Researcher: The target is a DUF2922 domain-containing protein from Candidatus Avacidaminococcus intestinavium: MSKVLELVFKDAKGKTKSFNINDPRDTVTKAEAETAMKSIITANVFNTTNGDLTDISEARVRTTVVEPLA

The starting antibody Fv, numbered sequentially along each chain, is: VH: QVQLLESGGKLVKPGGSLRLSCAASGFTFSNYAMIWIRQAPGKGLEWISYINSDGDNIIYADSLMGRFTISRDNAKNSLYLQMNSLRTEDTAVYYCARDLGIKSDPYIPSVGMDHWGQGTLVTVSS VL: DIVMTQSPLSLPVTPGEPASISCRSSQSSKKKHGLHFLEWYLQKPGQSPQLLIYLILLLASGVPDRFSGSGSGTDFTLKISRVEAEDAGVYYCMQSNHNSLTFGGGTKVEIK

This is the structural model for those sequences.
Amino acid sequence: MSKVLELVFKDAKGKTKSFNINDPRDTVTKAEAETAMKSIITANVFNTTNGDLTDISEARVRTTVVEPLA
Amino acid sequence: QVQLLESGGKLVKPGGSLRLSCAASGFTFSNYAMIWIRQAPGKGLEWISYINSDGDNIIYADSLMGRFTISRDNAKNSLYLQMNSLRTEDTAVYYCARDLGIKSDPYIPSVGMDHWGQGTLVTVSS
Amino acid sequence: DIVMTQSPLSLPVTPGEPASISCRSSQSSKKKHGLHFLEWYLQKPGQSPQLLIYLILLLASGVPDRFSGSGSGTDFTLKISRVEAEDAGVYYCMQSNHNSLTFGGGTKVEIK
Repeated sequence: MSKVLELVFKDAKGKTKSFNINDPRDTVTKAEAETAMKSIITANVFNTTNGDLTDISEARVRTTVVEPLA
Repeated sequence: QVQLLESGGKLVKPGGSLRLSCAASGFTFSNYAMIWIRQAPGKGLEWISYINSDGDNIIYADSLMGRFTISRDNAKNSLYLQMNSLRTEDTAVYYCARDLGIKSDPYIPSVGMDHWGQGTLVTVSS
Repeated sequence: DIVMTQSPLSLPVTPGEPASISCRSSQSSKKKHGLHFLEWYLQKPGQSPQLLIYLILLLASGVPDRFSGSGSGTDFTLKISRVEAEDAGVYYCMQSNHNSLTFGGGTKVEIK
């Protein structure tokens, strides 16, 4: 089982940009993730192909399970 | 469990060369970016170099002046640091660390170094 | 180059009391320099550093809830709501951007 925290932003042209992080703690909340994303947007920290990050689109955890066949 | 084990630290004379290794186990090494950090005795932490998971993006601290080369061998789960033209100020404990960040646009070389090795001591002295 | 300045350099704390550590970036957070993922590390005596906080405020796995991070722009803060003896050590902030990683000078937290 693996987990990836996916932070999905929109840039100034409305295109989505994703920032992905391995192994988040199991207790990470939407509120915490969105607060971190707002701090990133407020700091204006990424120059993307389409300009600065301007909005939150989504915060999610992707879980992958690989089950061996018997 | 995730383990990182540095090796190769020893006493060398100024102007010498040394290659450090970092052996990784307990995780899929090829999925993680890797970072070298050093700490001079009684001093703070200093970043040395970064290499992304497939080795196609490498960044060095400007202070190294091209003397160090980072590399990785994903088939051997190993990270390396080749150090040339060593100086007394290179005396430090050298750590390897893995980073949580996954390749992204825009690119950021570190999100968080969640596992560090125990370090290997390099002493540069006459 | 970016300089990360921590204050205080040394912080004696009574167990059970709160502690606060500041980290300031020499660069503006405005677009000309990009940002900075901001992380906090603890190095306990005789140990390798350990990650406490990443992305300014997210706790790393296994880190107790008494730790919290905040900040924006150039000013960042780590808080410990109730210091315990095991919290002793040197705390480092670290900033990364597209081409560099920079540690602060460290704050030594001592338990009185």

Where do they meet?

Modeller: Heavy-chain CDR-H3 follows the target strand spanning K17 to N22, while light-chain loops cover the helix around A36 and reach F46. Residues I mention without a chain belong to the target. All structures and outcomes here are computed predictions, untested by experiment.

Researcher: What does light-chain F37→L/Y54→A do?

Modeller: The phenylalanine rests against F19, I40 and F46; the tyrosine grazes I21 and P24. This candidate is predicted to bind worse than the start. Leucine reaches only I40 and alanine has no steady partner, suggesting lost hydrophobic coverage.

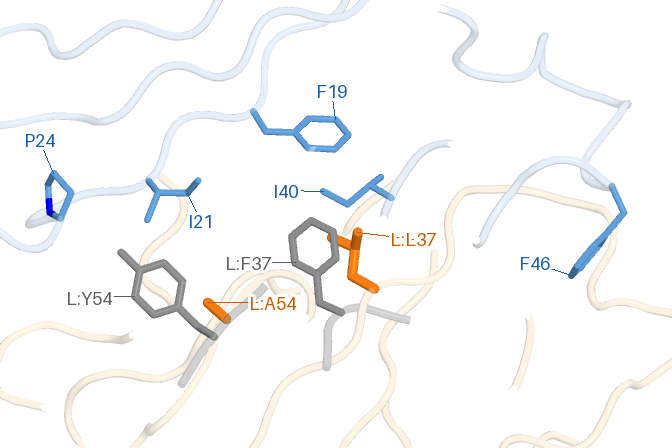
Light-chain F37→L/Y54→A near F19, I21, I40 and F46, with old side chains gray, new ones orange and target residues blue. These views use one predicted model apiece and draw its polar contacts as dashes; a bond that most other predictions lack is treated as absent in the text.

Researcher: And heavy-chain I102→T/P106→M/Y107→D?

Modeller: Isoleucine touches V4, N20 and N22; the other two lack stable contacts. Predicted affinity is higher, making this the baseline. Threonine keeps the backbone hydrogen bond to N20, aspartate stays free, and methionine settles among F9, K17, F19 and L53. Filling that largely hydrophobic pocket plausibly helps, though no substitution is isolated.

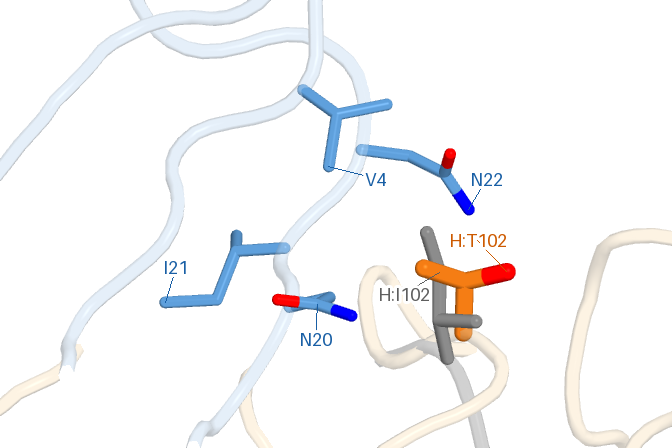
Heavy-chain I102→T beside V4, N20 and N22.

Researcher: What about heavy-chain M106→L with light-chain K32→R/L55→R?

Modeller: Methionine occupies that pocket, lysine has no steady partner, and leucine skims L7, I21, A36 and I40. The combination is expected to hurt greatly. The new leucine loses F9, light-chain R32 bonds to N44 and D52, and light-chain R55 presses against F19 and I21. Burying charge there may be the main cost.

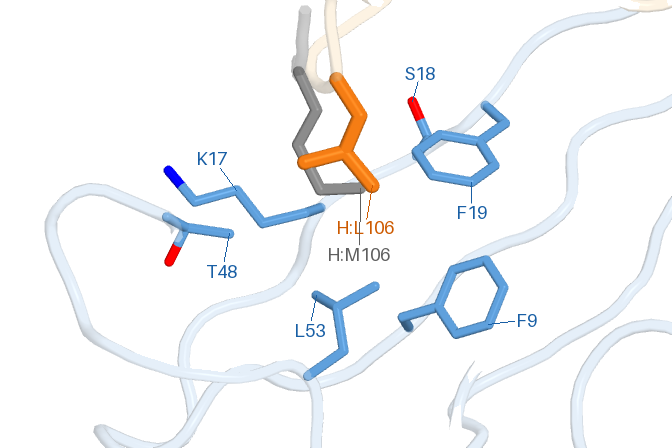
Heavy-chain M106→L among F9, K17, F19 and L53.

Researcher: Heavy-chain L100→M/I108→M with light-chain H98→L?

Modeller: Leucine contacts I21 and bonds to N22's backbone, isoleucine touches F19, and histidine has no regular contact. This is predicted to bind better and becomes the baseline. The methionines keep those partners and the new leucine finds none, so the contacts leave the gain unexplained.

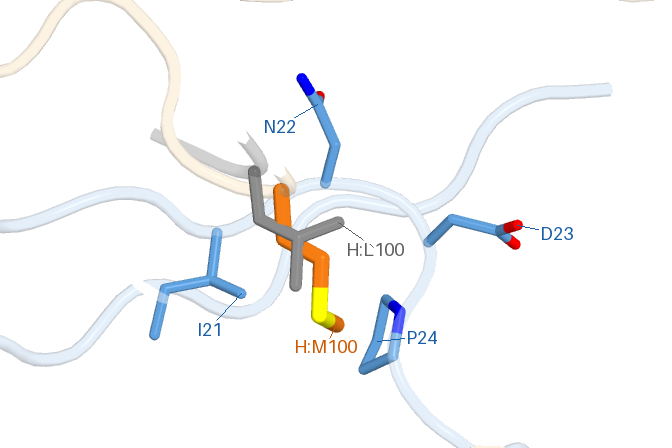
Heavy-chain L100→M beside I21, N22 and D23.

Researcher: How does heavy-chain D105→S with light-chain L55→P/A60→D fare?

Modeller: Aspartate lies against K17 and bonds to S18, leucine skims the hydrophobic face, and alanine's backbone bonds to R25. Predicted affinity is much lower. Serine loses the backbone pairing with S18, proline loses contact, and the R25 bond disappears. Proline may also distort CDR-L2.

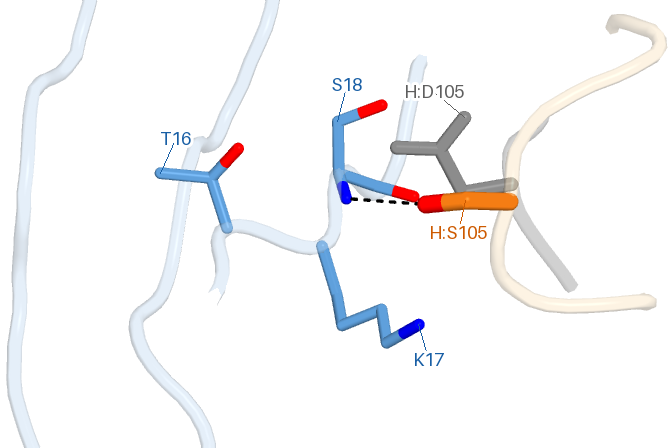
Heavy-chain D105→S beside T16, K17 and S18.

Researcher: And heavy-chain D105→F with light-chain L57→Y/L58→Y?

Modeller: Aspartate pairs with S18, and both leucines sit against E32 and A36. The candidate is predicted to bind far worse. No reliable arrangement emerges, so crowding by three aromatic rings is only a guess.

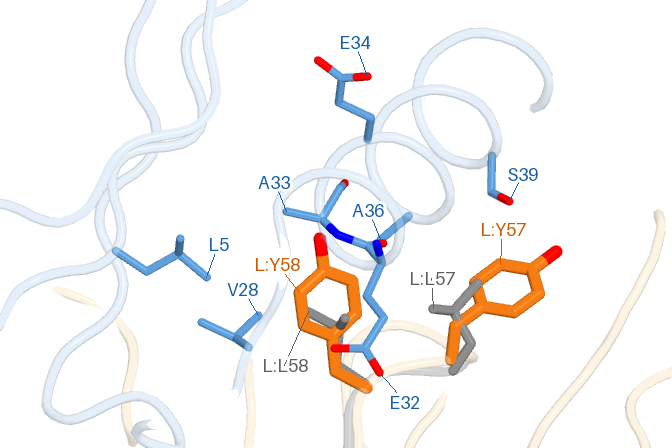
Light-chain L57→Y/L58→Y laid onto the earlier design's pose, near V28, E32 and A36.

Researcher: What about heavy-chain G101→N with light-chain H36→A?

Modeller: Glycine brushes N20 and N22, and histidine grazes V45. The pair is expected to help and joins the baseline. Asparagine remains peripheral, while alanine nestles against S39 and I40, and light-chain K32 gains bonds to D52 and F46's backbone. A smaller side chain may let CDR-L1 settle closer.

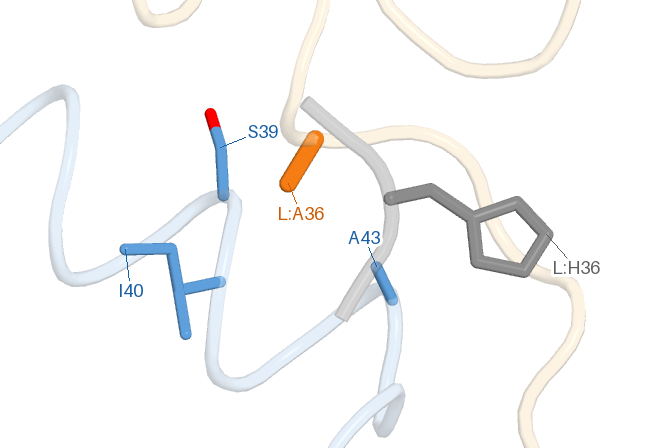
Light-chain H36→A near S39, I40 and A43, with the old binder laid onto the new pose.

Researcher: Heavy-chain T102→H/K103→T with light-chain F37→W?

Modeller: Both heavy-chain residues bond to N20 through their backbones; phenylalanine covers F19, I40, V45 and F46. Predicted affinity is far lower. The N20 bonds persist and histidine adds V4 and I21, but tryptophan loses V45 and heavy-chain M106 loses F9. Larger rings may disturb neighbouring packing.

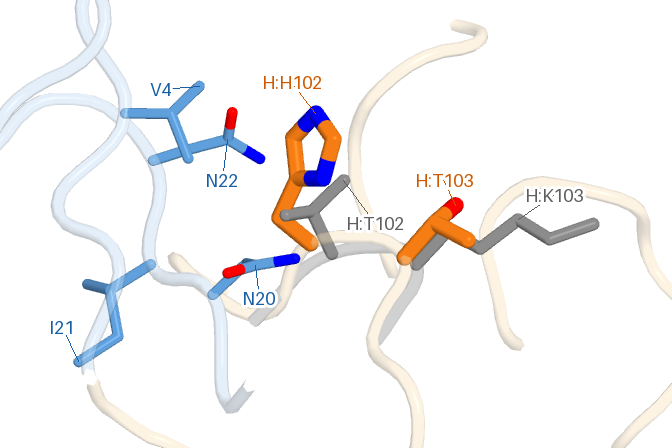
Heavy-chain T102→H/K103→T beside V4, N20 and N22.

Researcher: What follows from heavy-chain S104→T/D105→S with light-chain L55→M?

Modeller: Serine contacts F19 and N20, aspartate K17 and S18, and leucine A36 and I40. Together the substitutions are expected to hurt. Methionine reaches L7, F19 and I21, but heavy-chain T104 leaves F19 and heavy-chain S105 shifts to F19 and N20, suggesting that CDR-H3 slips along the strand.

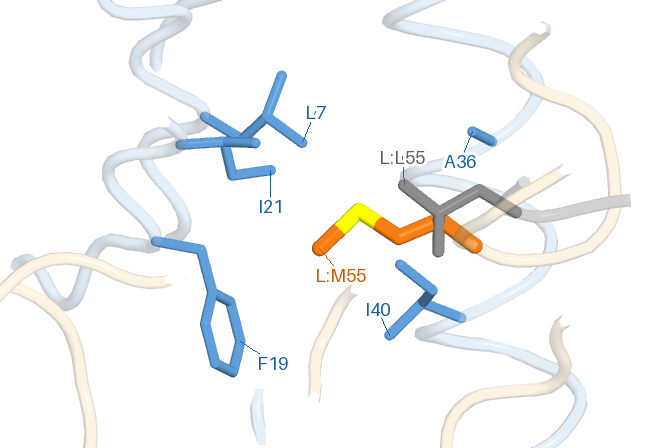
Light-chain L55→M among L7, F19, I21 and I40.

Researcher: And heavy-chain M100→Y with light-chain Y54→L?

Modeller: Both existing residues touch I21, and methionine pairs with N22's backbone. This is predicted to bind much worse. Those contacts survive, and the new tyrosine extends to D23, so the local contacts offer no clear explanation.

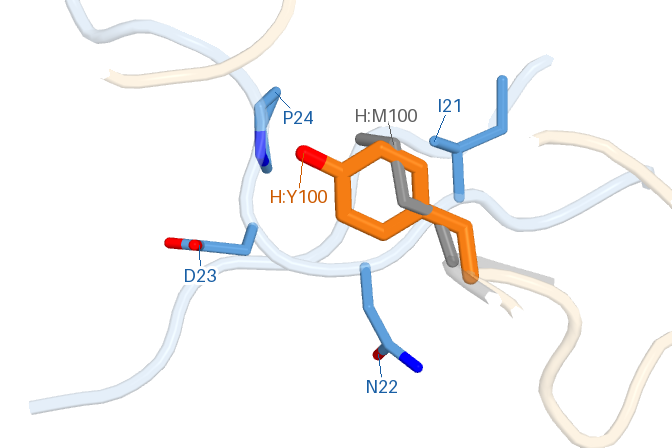
Heavy-chain M100→Y beside I21, N22 and D23.

Researcher: What about heavy-chain Y32→R/M100→Y/T102→L?

Modeller: All three meet N22, with methionine also on I21 and threonine on N20. Predicted affinity is sharply lower. Arginine keeps N22, tyrosine bonds to D23's backbone and leucine adds V4, but heavy-chain R98 loses its salt bridge to D23. Tyrosine at heavy-chain 100, shared with the previous candidate, may be too bulky.

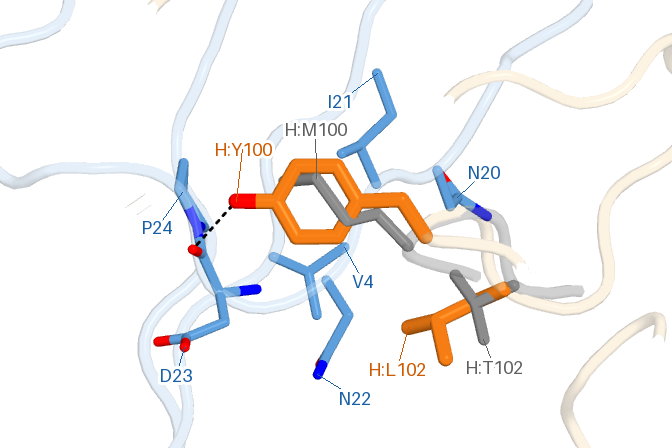
Heavy-chain M100→Y/T102→L near V4, N20, I21 and D23.

Researcher: Light-chain L35→K/F37→Y/L59→F?

Modeller: The first leucine grazes A43, phenylalanine covers the F19 patch, and the second leucine meets R25. These are expected to hurt badly. Lysine stays peripheral and the R25 contact remains, but tyrosine retains only V45. Its hydroxyl probably suits this nonpolar patch poorly.

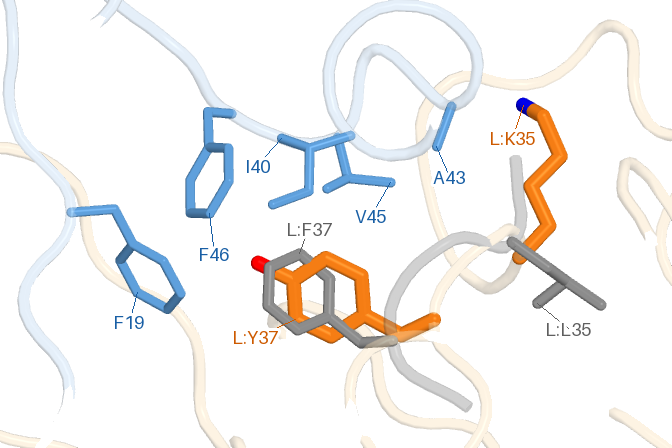
Light-chain L35→K/F37→Y near F19, I40, A43 and V45.

Researcher: How about heavy-chain K103→R with light-chain L58→W?

Modeller: Lysine's backbone bonds to N20; leucine lies against E32 and A36. The pair is predicted to bind far worse. Arginine keeps the bond and tryptophan adds L5, V28 and A33, yet light-chain Y54 loses I21 and heavy-chain M108 loses V45. The large ring may wedge other surfaces apart.

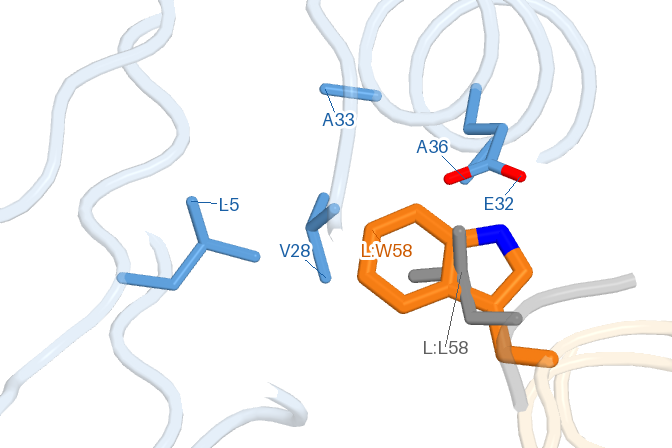
Light-chain L58→W among L5, V28, E32 and A36.

Researcher: And heavy-chain V111→N with light-chain L98→E?

Modeller: Valine contacts F19 and I21; leucine skims V45, F46 and N47. Predicted affinity is lower. Asparagine keeps valine's partners, while glutamate has no steady contact. Polar groups likely pay a price for shedding water beside these hydrophobic residues.

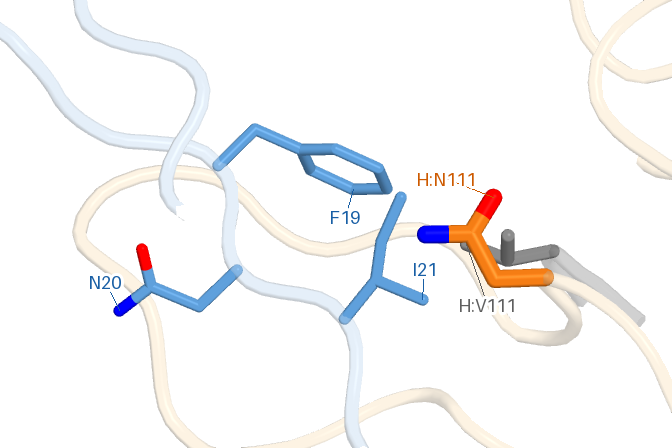
Heavy-chain V111→N beside F19, N20 and I21.

Researcher: What does light-chain K32→T/F37→V/L98→I do?

Modeller: Lysine bonds to N44, F46's backbone and D52, phenylalanine covers the F19 patch, and leucine skims the V45 loop. The set is expected to hurt. Threonine and isoleucine disengage, and valine just reaches I40. Losing both the salt bridge and aromatic packing probably contributes.

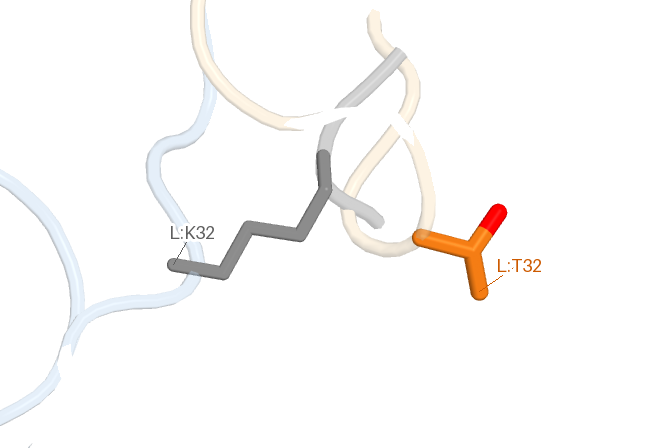
Light-chain K32→T, with the old binder laid onto the new pose and no target residue close enough to draw.

Researcher: Heavy-chain M106→L with light-chain L35→Y?

Modeller: Methionine fills the pocket around F9, F19, T48 and L53; leucine grazes A43. Predicted affinity is essentially unchanged, so the baseline stays. The new leucine keeps every pocket partner except T48, and tyrosine only brushes A43. This apparent tolerance points toward the light-chain arginines in the earlier leucine candidate's decline.

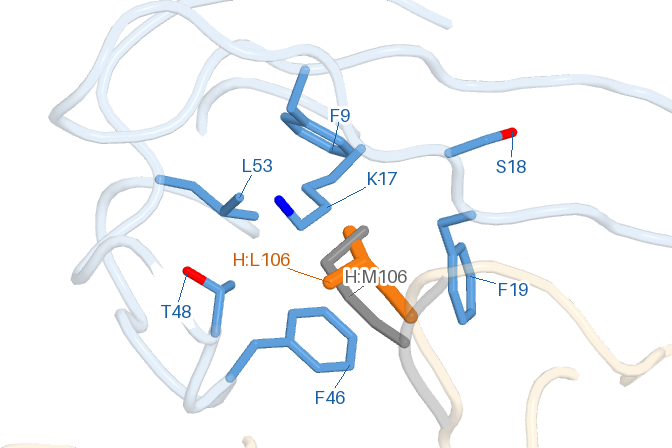
Heavy-chain M106→L among F9, F19, F46, T48 and L53.

Researcher: What about heavy-chain R98→K with light-chain L55→W/L57→F?

Modeller: Arginine pairs with D23, and the leucines line the helix from E32 to I40. This is predicted to bind much worse. Lysine loses the salt bridge, tryptophan adds L7, F19 and I21, and phenylalanine loses E32. The missing charge pair, crowding, or both could be responsible.

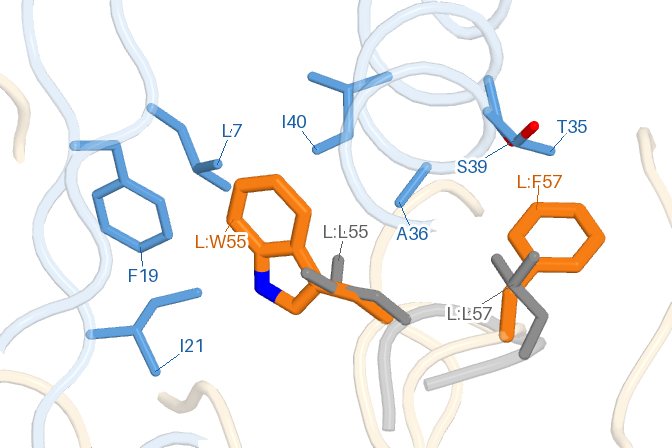
Light-chain L55→W/L57→F near L7, F19, T35 and A36.

Researcher: And heavy-chain Y32→W with light-chain A60→T?

Modeller: Tyrosine rests on N22, and alanine's backbone bonds to R25. The candidate is predicted to bind about equally and is not carried forward. Tryptophan adds D23 while threonine loses the R25 bond; the effects may be small or cancel.

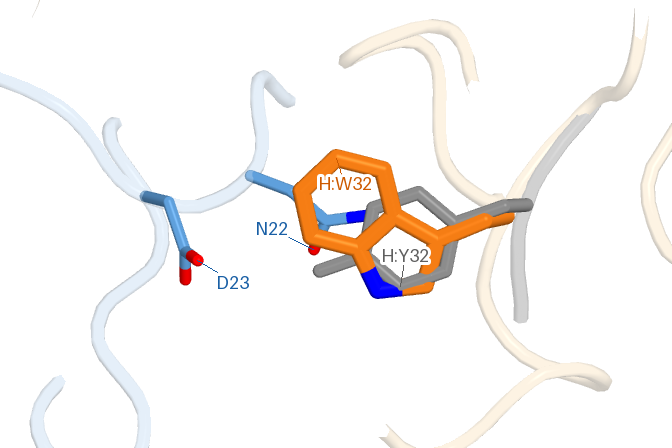
Heavy-chain Y32→W beside N22 and D23.

Researcher: Which design is best overall?

Modeller: It carries heavy-chain L100→M/G101→N/I102→T/P106→M/Y107→D/I108→M and light-chain H36→A/H98→L. Its interface is confidently modelled, and its predicted affinity is far higher than the start's: VH: QVQLLESGGKLVKPGGSLRLSCAASGFTFSNYAMIWIRQAPGKGLEWISYINSDGDNIIYADSLMGRFTISRDNAKNSLYLQMNSLRTEDTAVYYCARDMNTKSDMDMPSVGMDHWGQGTLVTVSS VL: DIVMTQSPLSLPVTPGEPASISCRSSQSSKKKHGLAFLEWYLQKPGQSPQLLIYLILLLASGVPDRFSGSGSGTDFTLKISRVEAEDAGVYYCMQSNLNSLTFGGGTKVEIK

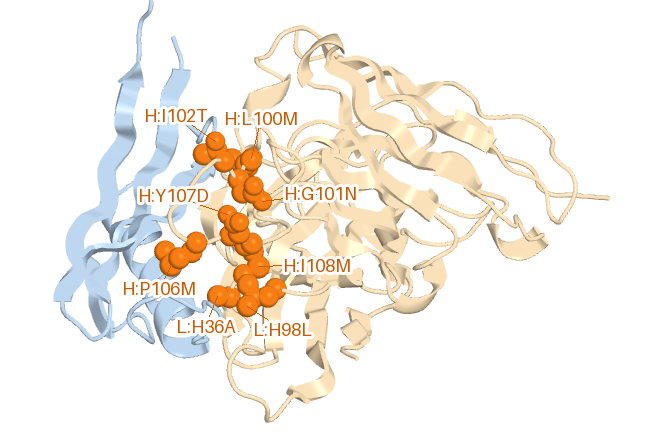
The whole final complex, with the target pale blue, the binder pale orange and side chains differing from the start as orange spheres.

Researcher: What does this target want from a binder?

Modeller: The predictions favor a CDR-H3 whose backbone pairs with S18, N20 and N22, with methionine or leucine at heavy-chain 106 filling the F9 pocket. Nonpolar side chains at heavy-chain 100, 108 and 111 cover F19 and I21. On the light chain, they favor a small residue at 36, phenylalanine at 37, and leucines at 55, 57 and 58. Salt bridges border this core: heavy-chain R98 to D23, light-chain K32 to D52, and light-chain D65 to R25.

Because substitutions come in groups, individual preferences remain inferences. Still, the predictions argue against polar groups on the hydrophobic face, shrinking light-chain F37, and large aromatics at heavy-chain 100 or against the helix, even when they add contacts.